The target is 4-hydroxybenzoyl-CoA thioesterase from Pseudomonadota.

Target sequence: MSSFHWPIRVYYEDTDGGGVVYHANYLKFMERARTEWLRSLGFEQTELKSGMGIIFVVRGIDIQYKRPASFNDALTVVTTISKTGRSLLVFEQIVQRNNQIMTQATVEVACVSAADFKPVSIPQPIRLAMQAIYANNGV

Starting minibinder sequence: MRELEIEYERIRAELRRIIRNGGKERPLIRFLRKVVKSKAVSQKKRDILREILELLESGKVTPREYRIFLHITKRILLN

Backbone model:
Amino acid sequence: MSSFHWPIRVYYEDTDGGGVVYHANYLKFMERARTEWLRSLGFEQTELKSGMGIIFVVRGIDIQYKRPASFNDALTVVTTISKTGRSLLVFEQIVQRNNQIMTQATVEVACVSAADFKPVSIPQPIRLAMQAIYANNGV
Amino acid sequence: MRELEIEYERIRAELRRIIRNGGKERPLIRFLRKVVKSKAVSQKKRDILREILELLESGKVTPREYRIFLHITKRILLN
């Protein structure tokens, strides 16, 4: 299964009074990684909105905090797609330090009309790009 | 097996040549028509490439969509 890796450096702004990453900020790290994943496939979200009238919105998150990250940690968000529906993407995302899991989540994202936020089909170029990730198993 | 490996490398080489010559749409369509019939390419890859071919042949693909489909084709065949 192909995975996407995105680096994050923990800065003071990411930490709380306990000296560790505030739990909500892991969601921000994961969102940055999903944005960069989509960009790596050739899709800019601003152009999807202006040109295709669609945006992606988070519908739900199941998250487990296993180990705290601290200021100056070098982390990696590892992102894979576990499920693709007509309007739905399910991401599995792990925030890790080296190979040690800090936080992991299942993130449900819906493709919606930018105008009224109703579900719409994932555009065919995006669907094909995602399918290509799984098809590249060698000959 | 060796015949299919040779054919697969010929397919990859032809795509590289198309890209070097500007990645133009007509050569890509002719290329895809051959590739979607080739047993040297896995069925999963052929199915994706066939759908791309159908979209390109529809005549309703924008220049940006074309570049995306070219990128997808490169990803599938050239990694």

Every structure and binding outcome described here is a computational prediction, and none comes from an experiment.

The first step pairs E65S with F69L, both in helix 4 of the binder. Glu65 only grazes the target's Met52 and Pro125, while Phe69 rests against its Pro125 and Leu128. Predicted affinity decreases sharply, and the starting design remains the current lead. The variant has no reliable bound pose, and this step alone cannot divide the blame between the mutations.

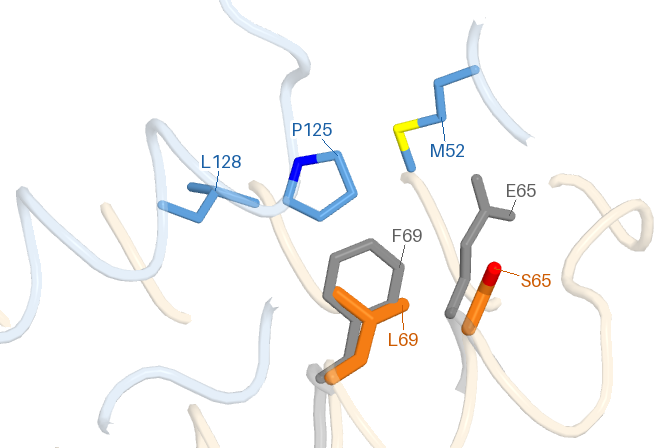
E65S and F69L are laid onto the earlier design's pose, with old side chains in gray, new ones in orange, and target Met52, Pro125 and Leu128 in blue. The close-ups each come from a single predicted structure, whose polar contacts are dashed; the text goes by what most predictions agree on, which may be fewer bonds.

Next comes F69L alone, replacing the ring that lies on target Pro125 and Leu128. The modelled interaction gets weaker. Again the binder cannot be placed with confidence, but leucine plausibly fills this space less well than the broader ring. The loss is smaller than with the pair, which suggests that E65S carried a cost too.

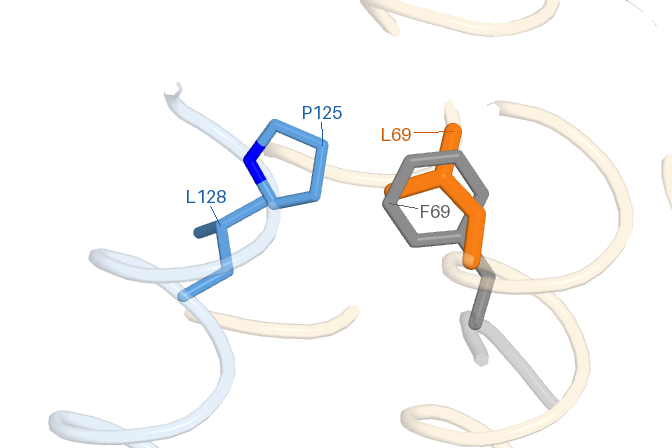
F69L is shown with target Pro125 and Leu128.

In helix 3, L55Q puts an amide in place of a leucine that leans on target Gln124. Predicted affinity decreases. With no dependable pose, the contacts offer no explanation, though a long polar side chain may be a poor fit here.

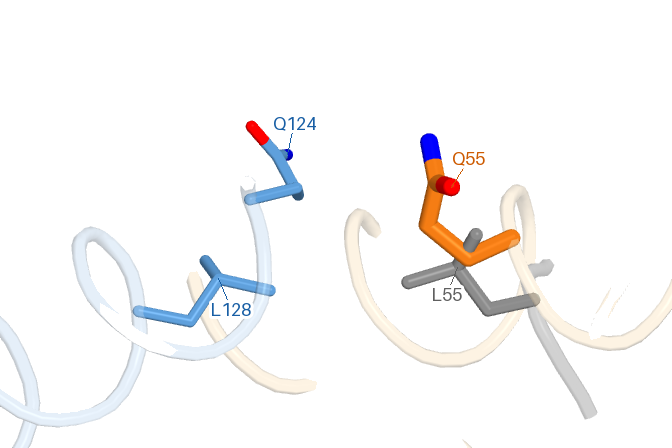
L55Q is shown beside target Gln124 and Leu128.

The following step combines L55H with R75Y. Leu55 contacts target Gln124, and Arg75, in helix 4, brushes target Leu41, Ile133 and Asn136. The result is a weaker modelled interaction. The binding geometry is uncertain, and either new ring could be responsible.

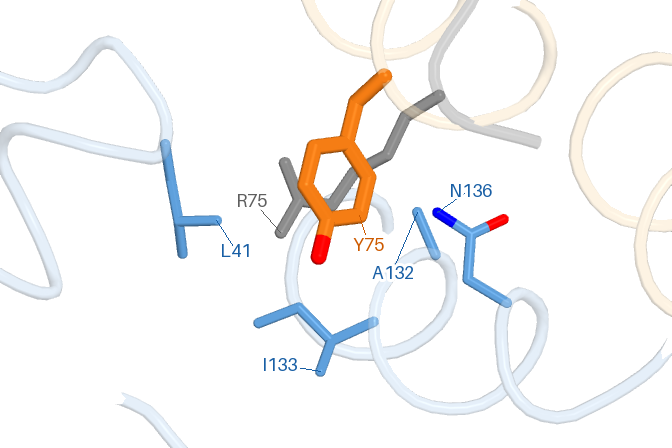
R75Y is shown among target Leu41, Ala132, Ile133 and Asn136.

K45E reverses the charge of a helix 3 lysine that lies against target Ala135. Predicted affinity decreases steeply, and no trustworthy pose emerges. Ala135 sits near the C-terminal end of a target helix, where exposed carbonyl oxygens could make a carboxylate unwelcome.

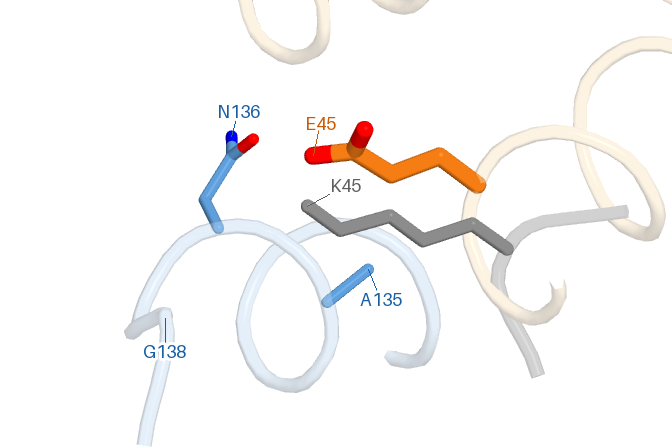
K45E is shown near target Ala135, Asn136 and Gly138.

K45S swaps the same lysine, with its contact to target Ala135, for a small neutral residue. Predicted affinity is essentially unchanged, and the current lead keeps Lys45. Ser45 hydrogen-bonds to the backbone of target Asn136, while the binder's Phe69 loses touch with target Leu128. A positive charge thus seems dispensable here, and the trouble with glutamate was more likely its negative one.

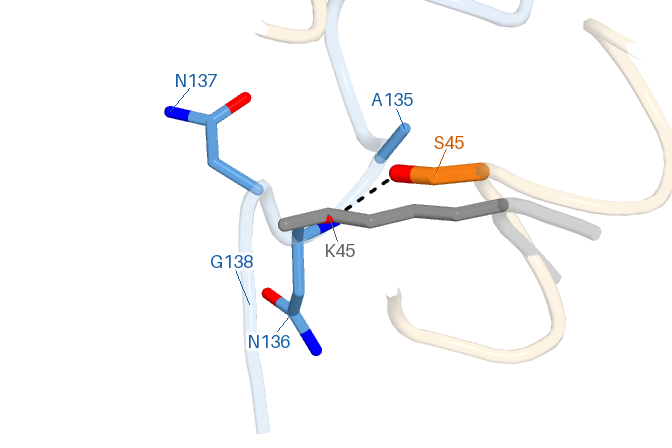
K45S is shown with target Ala135, Asn136, Asn137 and Gly138.

A40M and R64K are then tried together. Ala40 sits in a binder loop with no lasting target contact, and Arg64, in helix 4, forms a salt bridge with target Glu47. The modelled interaction holds about level, and neither mutation is kept. Met40 also finds no steady partner and Lys64 preserves the salt bridge, so the interface appears much as before.

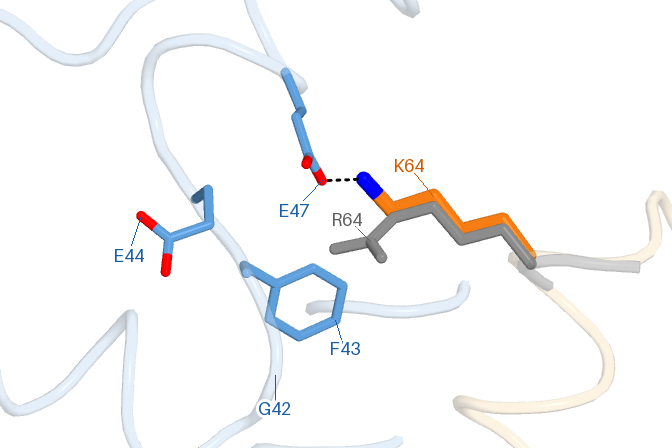
R64K is shown with target Gly42, Phe43, Glu44 and Glu47.

I76S changes the helix 4 isoleucine that covers target Ala132. The modelled interaction gets much weaker. There is no credible pose to inspect, but serine is probably too small and polar to bury the alanine's methyl group as isoleucine does.

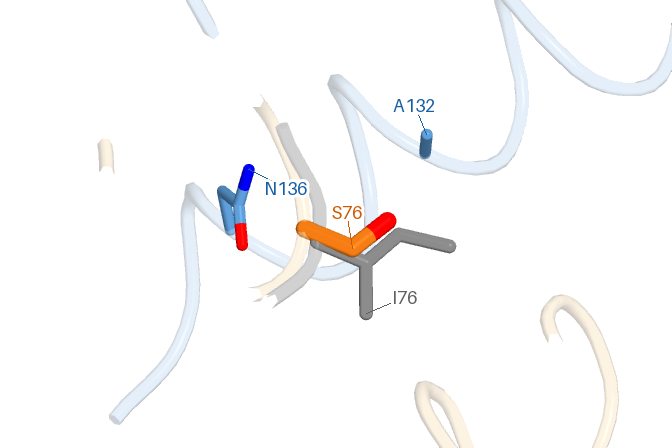
I76S is shown next to target Ala132 and Asn136.

R64L puts a hydrophobic residue in place of the arginine paired with target Glu47. Predicted affinity increases, and this variant becomes the current lead. Leu64 nestles against target Glu47 and Met52, and the binder's Arg67 takes over the salt bridge. Binder Ile68 gains a contact with target Pro125 and binder His71 one with target Gly42, while Leu55 eases away from target Gln124. The likely benefit is that helix 4 adds nonpolar packing while still giving Glu47 a charged partner.

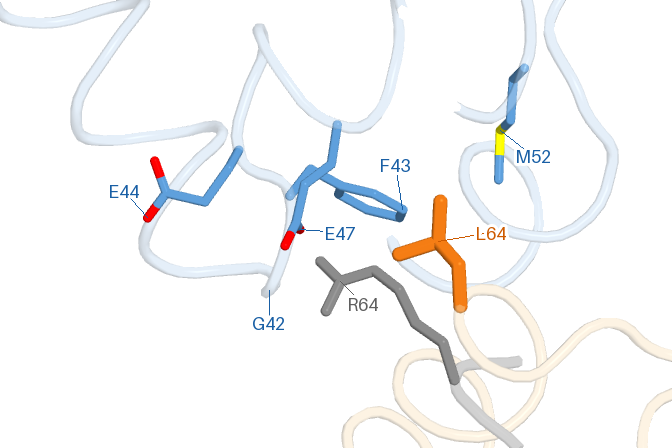
R64L is shown with target Gly42, Phe43, Glu44, Glu47 and Met52.

On this background, I48L and L55R both alter helix 3. Ile48 lies on target Gln131, and Leu55 now only skims target Gln124 and Leu128. The modelled interaction gets weaker. Yet Leu48 reaches both Gln131 and Ala132 of the target, and Arg55 presses on Gln124 and hydrogen-bonds to it. The binder's Lys44 also meets target Val139, and its Lys45 hydrogen-bonds to target Asn136. These added contacts do not explain the loss, which cannot be assigned to either mutation.

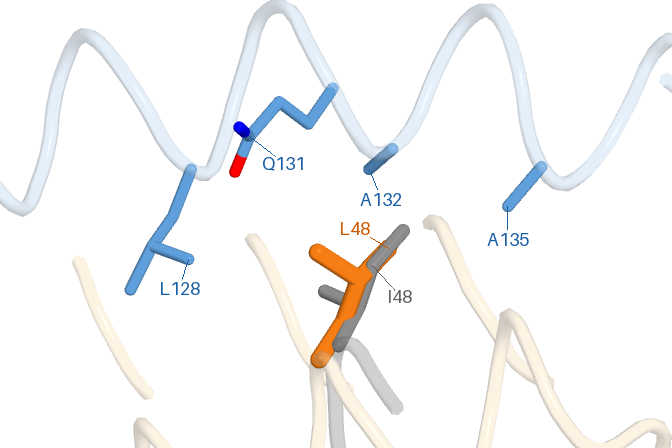
I48L is shown among target Leu128, Gln131, Ala132 and Ala135.

Two leucines arrive with K45L and I76L. In the current lead, Lys45 lightly touches target Ala135 and Asn136, and Ile76 sits on target Ala132. Predicted affinity decreases. Leu45 settles against Ala135 and Leu76 still covers Ala132, so no missing contact accounts for it. Position 76 may prefer isoleucine's shape, or position 45 a polar residue, but the pair does not separate these possibilities.

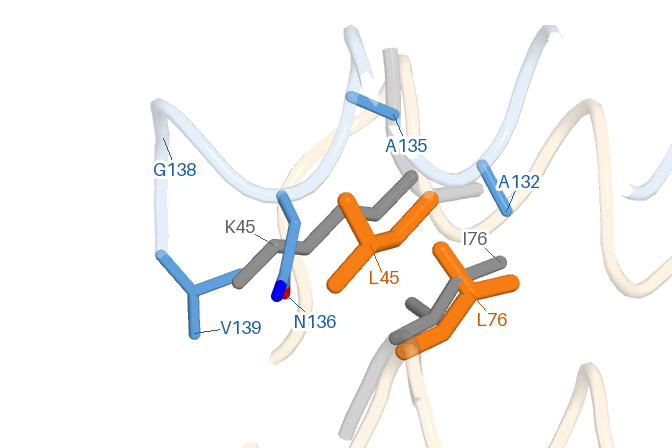
I76L and K45L are shown with target Ala132, Ala135, Asn136, Gly138 and Val139.

R67Y replaces the helix 4 arginine that now bridges to target Glu47. A large decrease in predicted affinity follows, with no well-defined pose. Tyrosine cannot supply the positive charge, and with leucine at position 64, Arg67 has probably become the glutamate's only good partner.

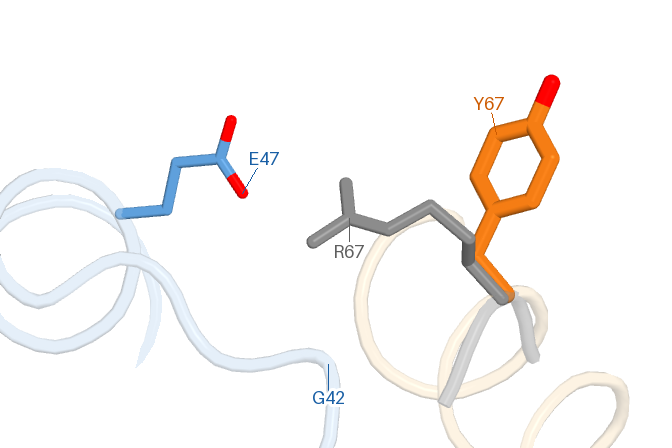
R67Y is shown beside target Gly42 and Glu47.

I48K introduces a charge where the binder's isoleucine meets target Gln131. The modelled interaction becomes far weaker, and the binder's placement is unreliable. Target Leu128 and Ala132 lie close by, so lysine may be forced into a largely nonpolar site with nothing to offset its charge.

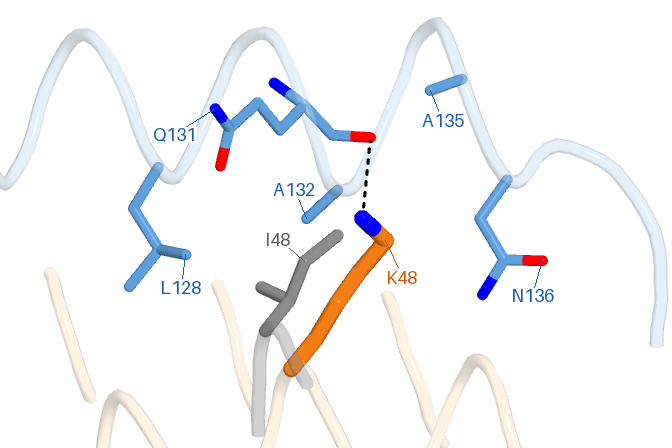
I48K is shown with target Leu128, Gln131, Ala132, Ala135 and Asn136.

E65H returns to the helix 4 glutamate at the fringe of target Met52 and Pro125. Predicted affinity decreases. His65 makes fuller contact with both residues, so the packing does not explain the outcome. Together with the apparent cost of serine here, this hints that glutamate contributes through its charge or by stabilizing the binder's helix.

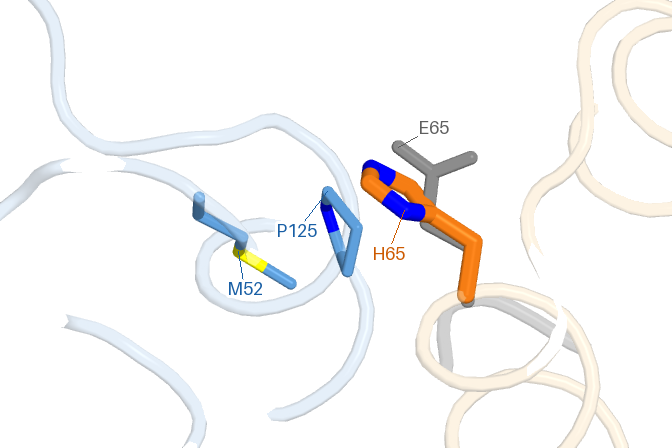
E65H is shown with target Met52 and Pro125.

I72T puts a smaller, partly polar side chain in helix 4, where isoleucine contacts target Leu128 and Ala129. The modelled interaction gets much stronger, and the mutation joins R64L in the current lead. Of those two contacts, Thr72 keeps only Ala129, but the binder's Ile48 now reaches target Ala132. Binder Arg75 gives up a backbone hydrogen bond to target Asn136, lies against target Leu41 and hydrogen-bonds to the backbone of Ala129. Threonine seems to let the surrounding residues seat more favorably.

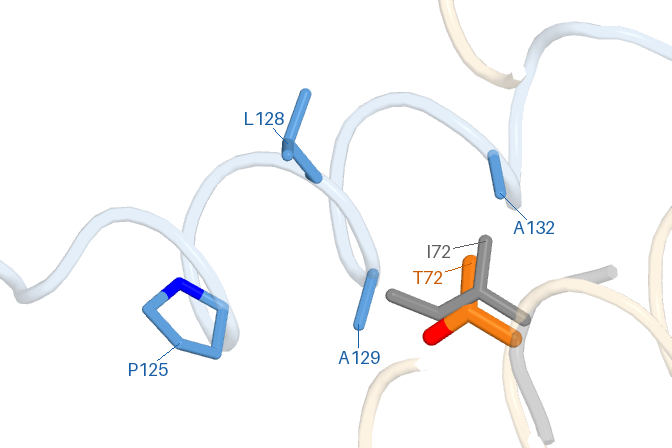
I72T is shown among target Pro125, Leu128, Ala129 and Ala132.

T72V exchanges the hydroxyl of that threonine, which rests on target Ala129, for a methyl group. Predicted affinity decreases greatly, so Thr72 stays. Val72 still touches Ala129 and binder Phe69 gains contact with target Leu128, but Arg75 loses its hydrogen bond to Ala129 and Leu64 parts from target Gly51. Valine and threonine are nearly the same size, so being smaller than isoleucine is not enough. The hydroxyl itself appears to matter, perhaps by favoring the arrangement in which Arg75 reaches the target backbone.

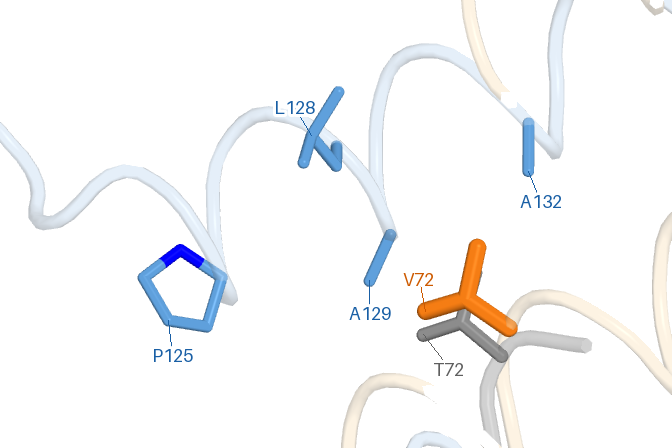
T72V is shown among target Pro125, Leu128, Ala129 and Ala132.

Another step couples F31L with L55A. Phe31, in binder helix 2, has no persistent target contact, and Leu55 makes only glancing contact with target Gln124 and Leu128. Predicted affinity increases, and both mutations enter the current lead. Leu31 likewise has no steady partner and Ala55 just grazes Gln124, while the binder's Glu51 regains the salt bridge to target Arg127 that it had at the start. A smaller residue at position 55 may give Glu51 room, or Leu31 may adjust the binder's own packing, but neither mutation is tested alone.

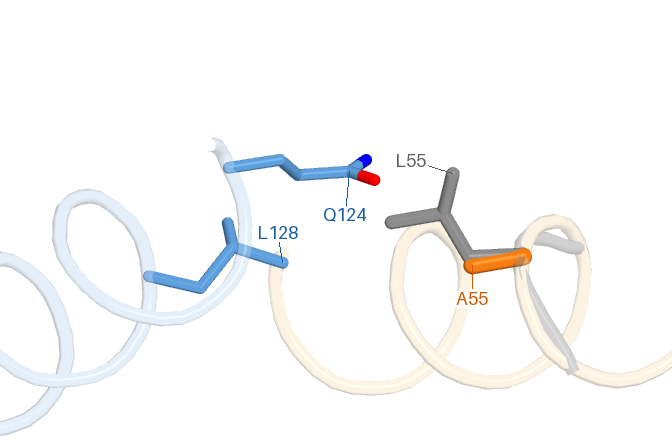
L55A is shown beside target Gln124 and Leu128.

This variant, carrying F31L, L55A, R64L and I72T, is the best of the series. Its interface is confidently modelled, and its predicted affinity is far higher than that of the starting design.

Final sequence: MRELEIEYERIRAELRRIIRNGGKERPLIRLLRKVVKSKAVSQKKRDILREILEALESGKVTPLEYRIFLHTTKRILLN

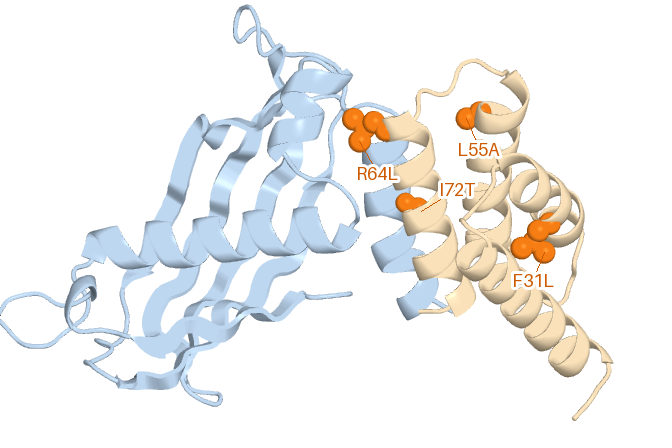
The whole final complex is shown with the target in pale blue, the binder in pale orange, and the side chains that differ from the start as orange spheres.

The predictions favor a binder that lays helices 3 and 4 against the target helix running from Gln124 to Asn136, with helix 4 also reaching the stretch from Leu41 to Met52. The center of the binder's face is mostly hydrophobic. Ile48 covers target Leu128, Gln131 and Ala132, Ile68 meets target Phe43 and Pro125, Phe69 also rests on Pro125, and Ile76 covers Ala132. Position 72 is the exception, where threonine against target Ala129 is strongly preferred to isoleucine or valine. Nearby, the binder's His71 and Arg75 lie on target Leu41, and Arg75 hydrogen-bonds to the Ala129 backbone.

Around this center, the models favor leucine at binder position 64 against target Glu47, Gly51 and Met52, with arginine at 67 supplying the salt bridge to Glu47. They retain binder Glu51 opposite target Gln124 and Arg127, and binder Glu65 beside target Pro125. Lysine or serine suits position 45, and alanine suits position 55, at least alongside Leu31.

The predictions argue most strongly against glutamate at binder position 45, lysine at 48, tyrosine at 67, valine at 72 and serine at 76. They also disfavor glutamine at 55, histidine at 65 and leucine at 69. Extra contacts alone are a poor guide on this target, since several variants touch more of it and still have lower predicted affinity.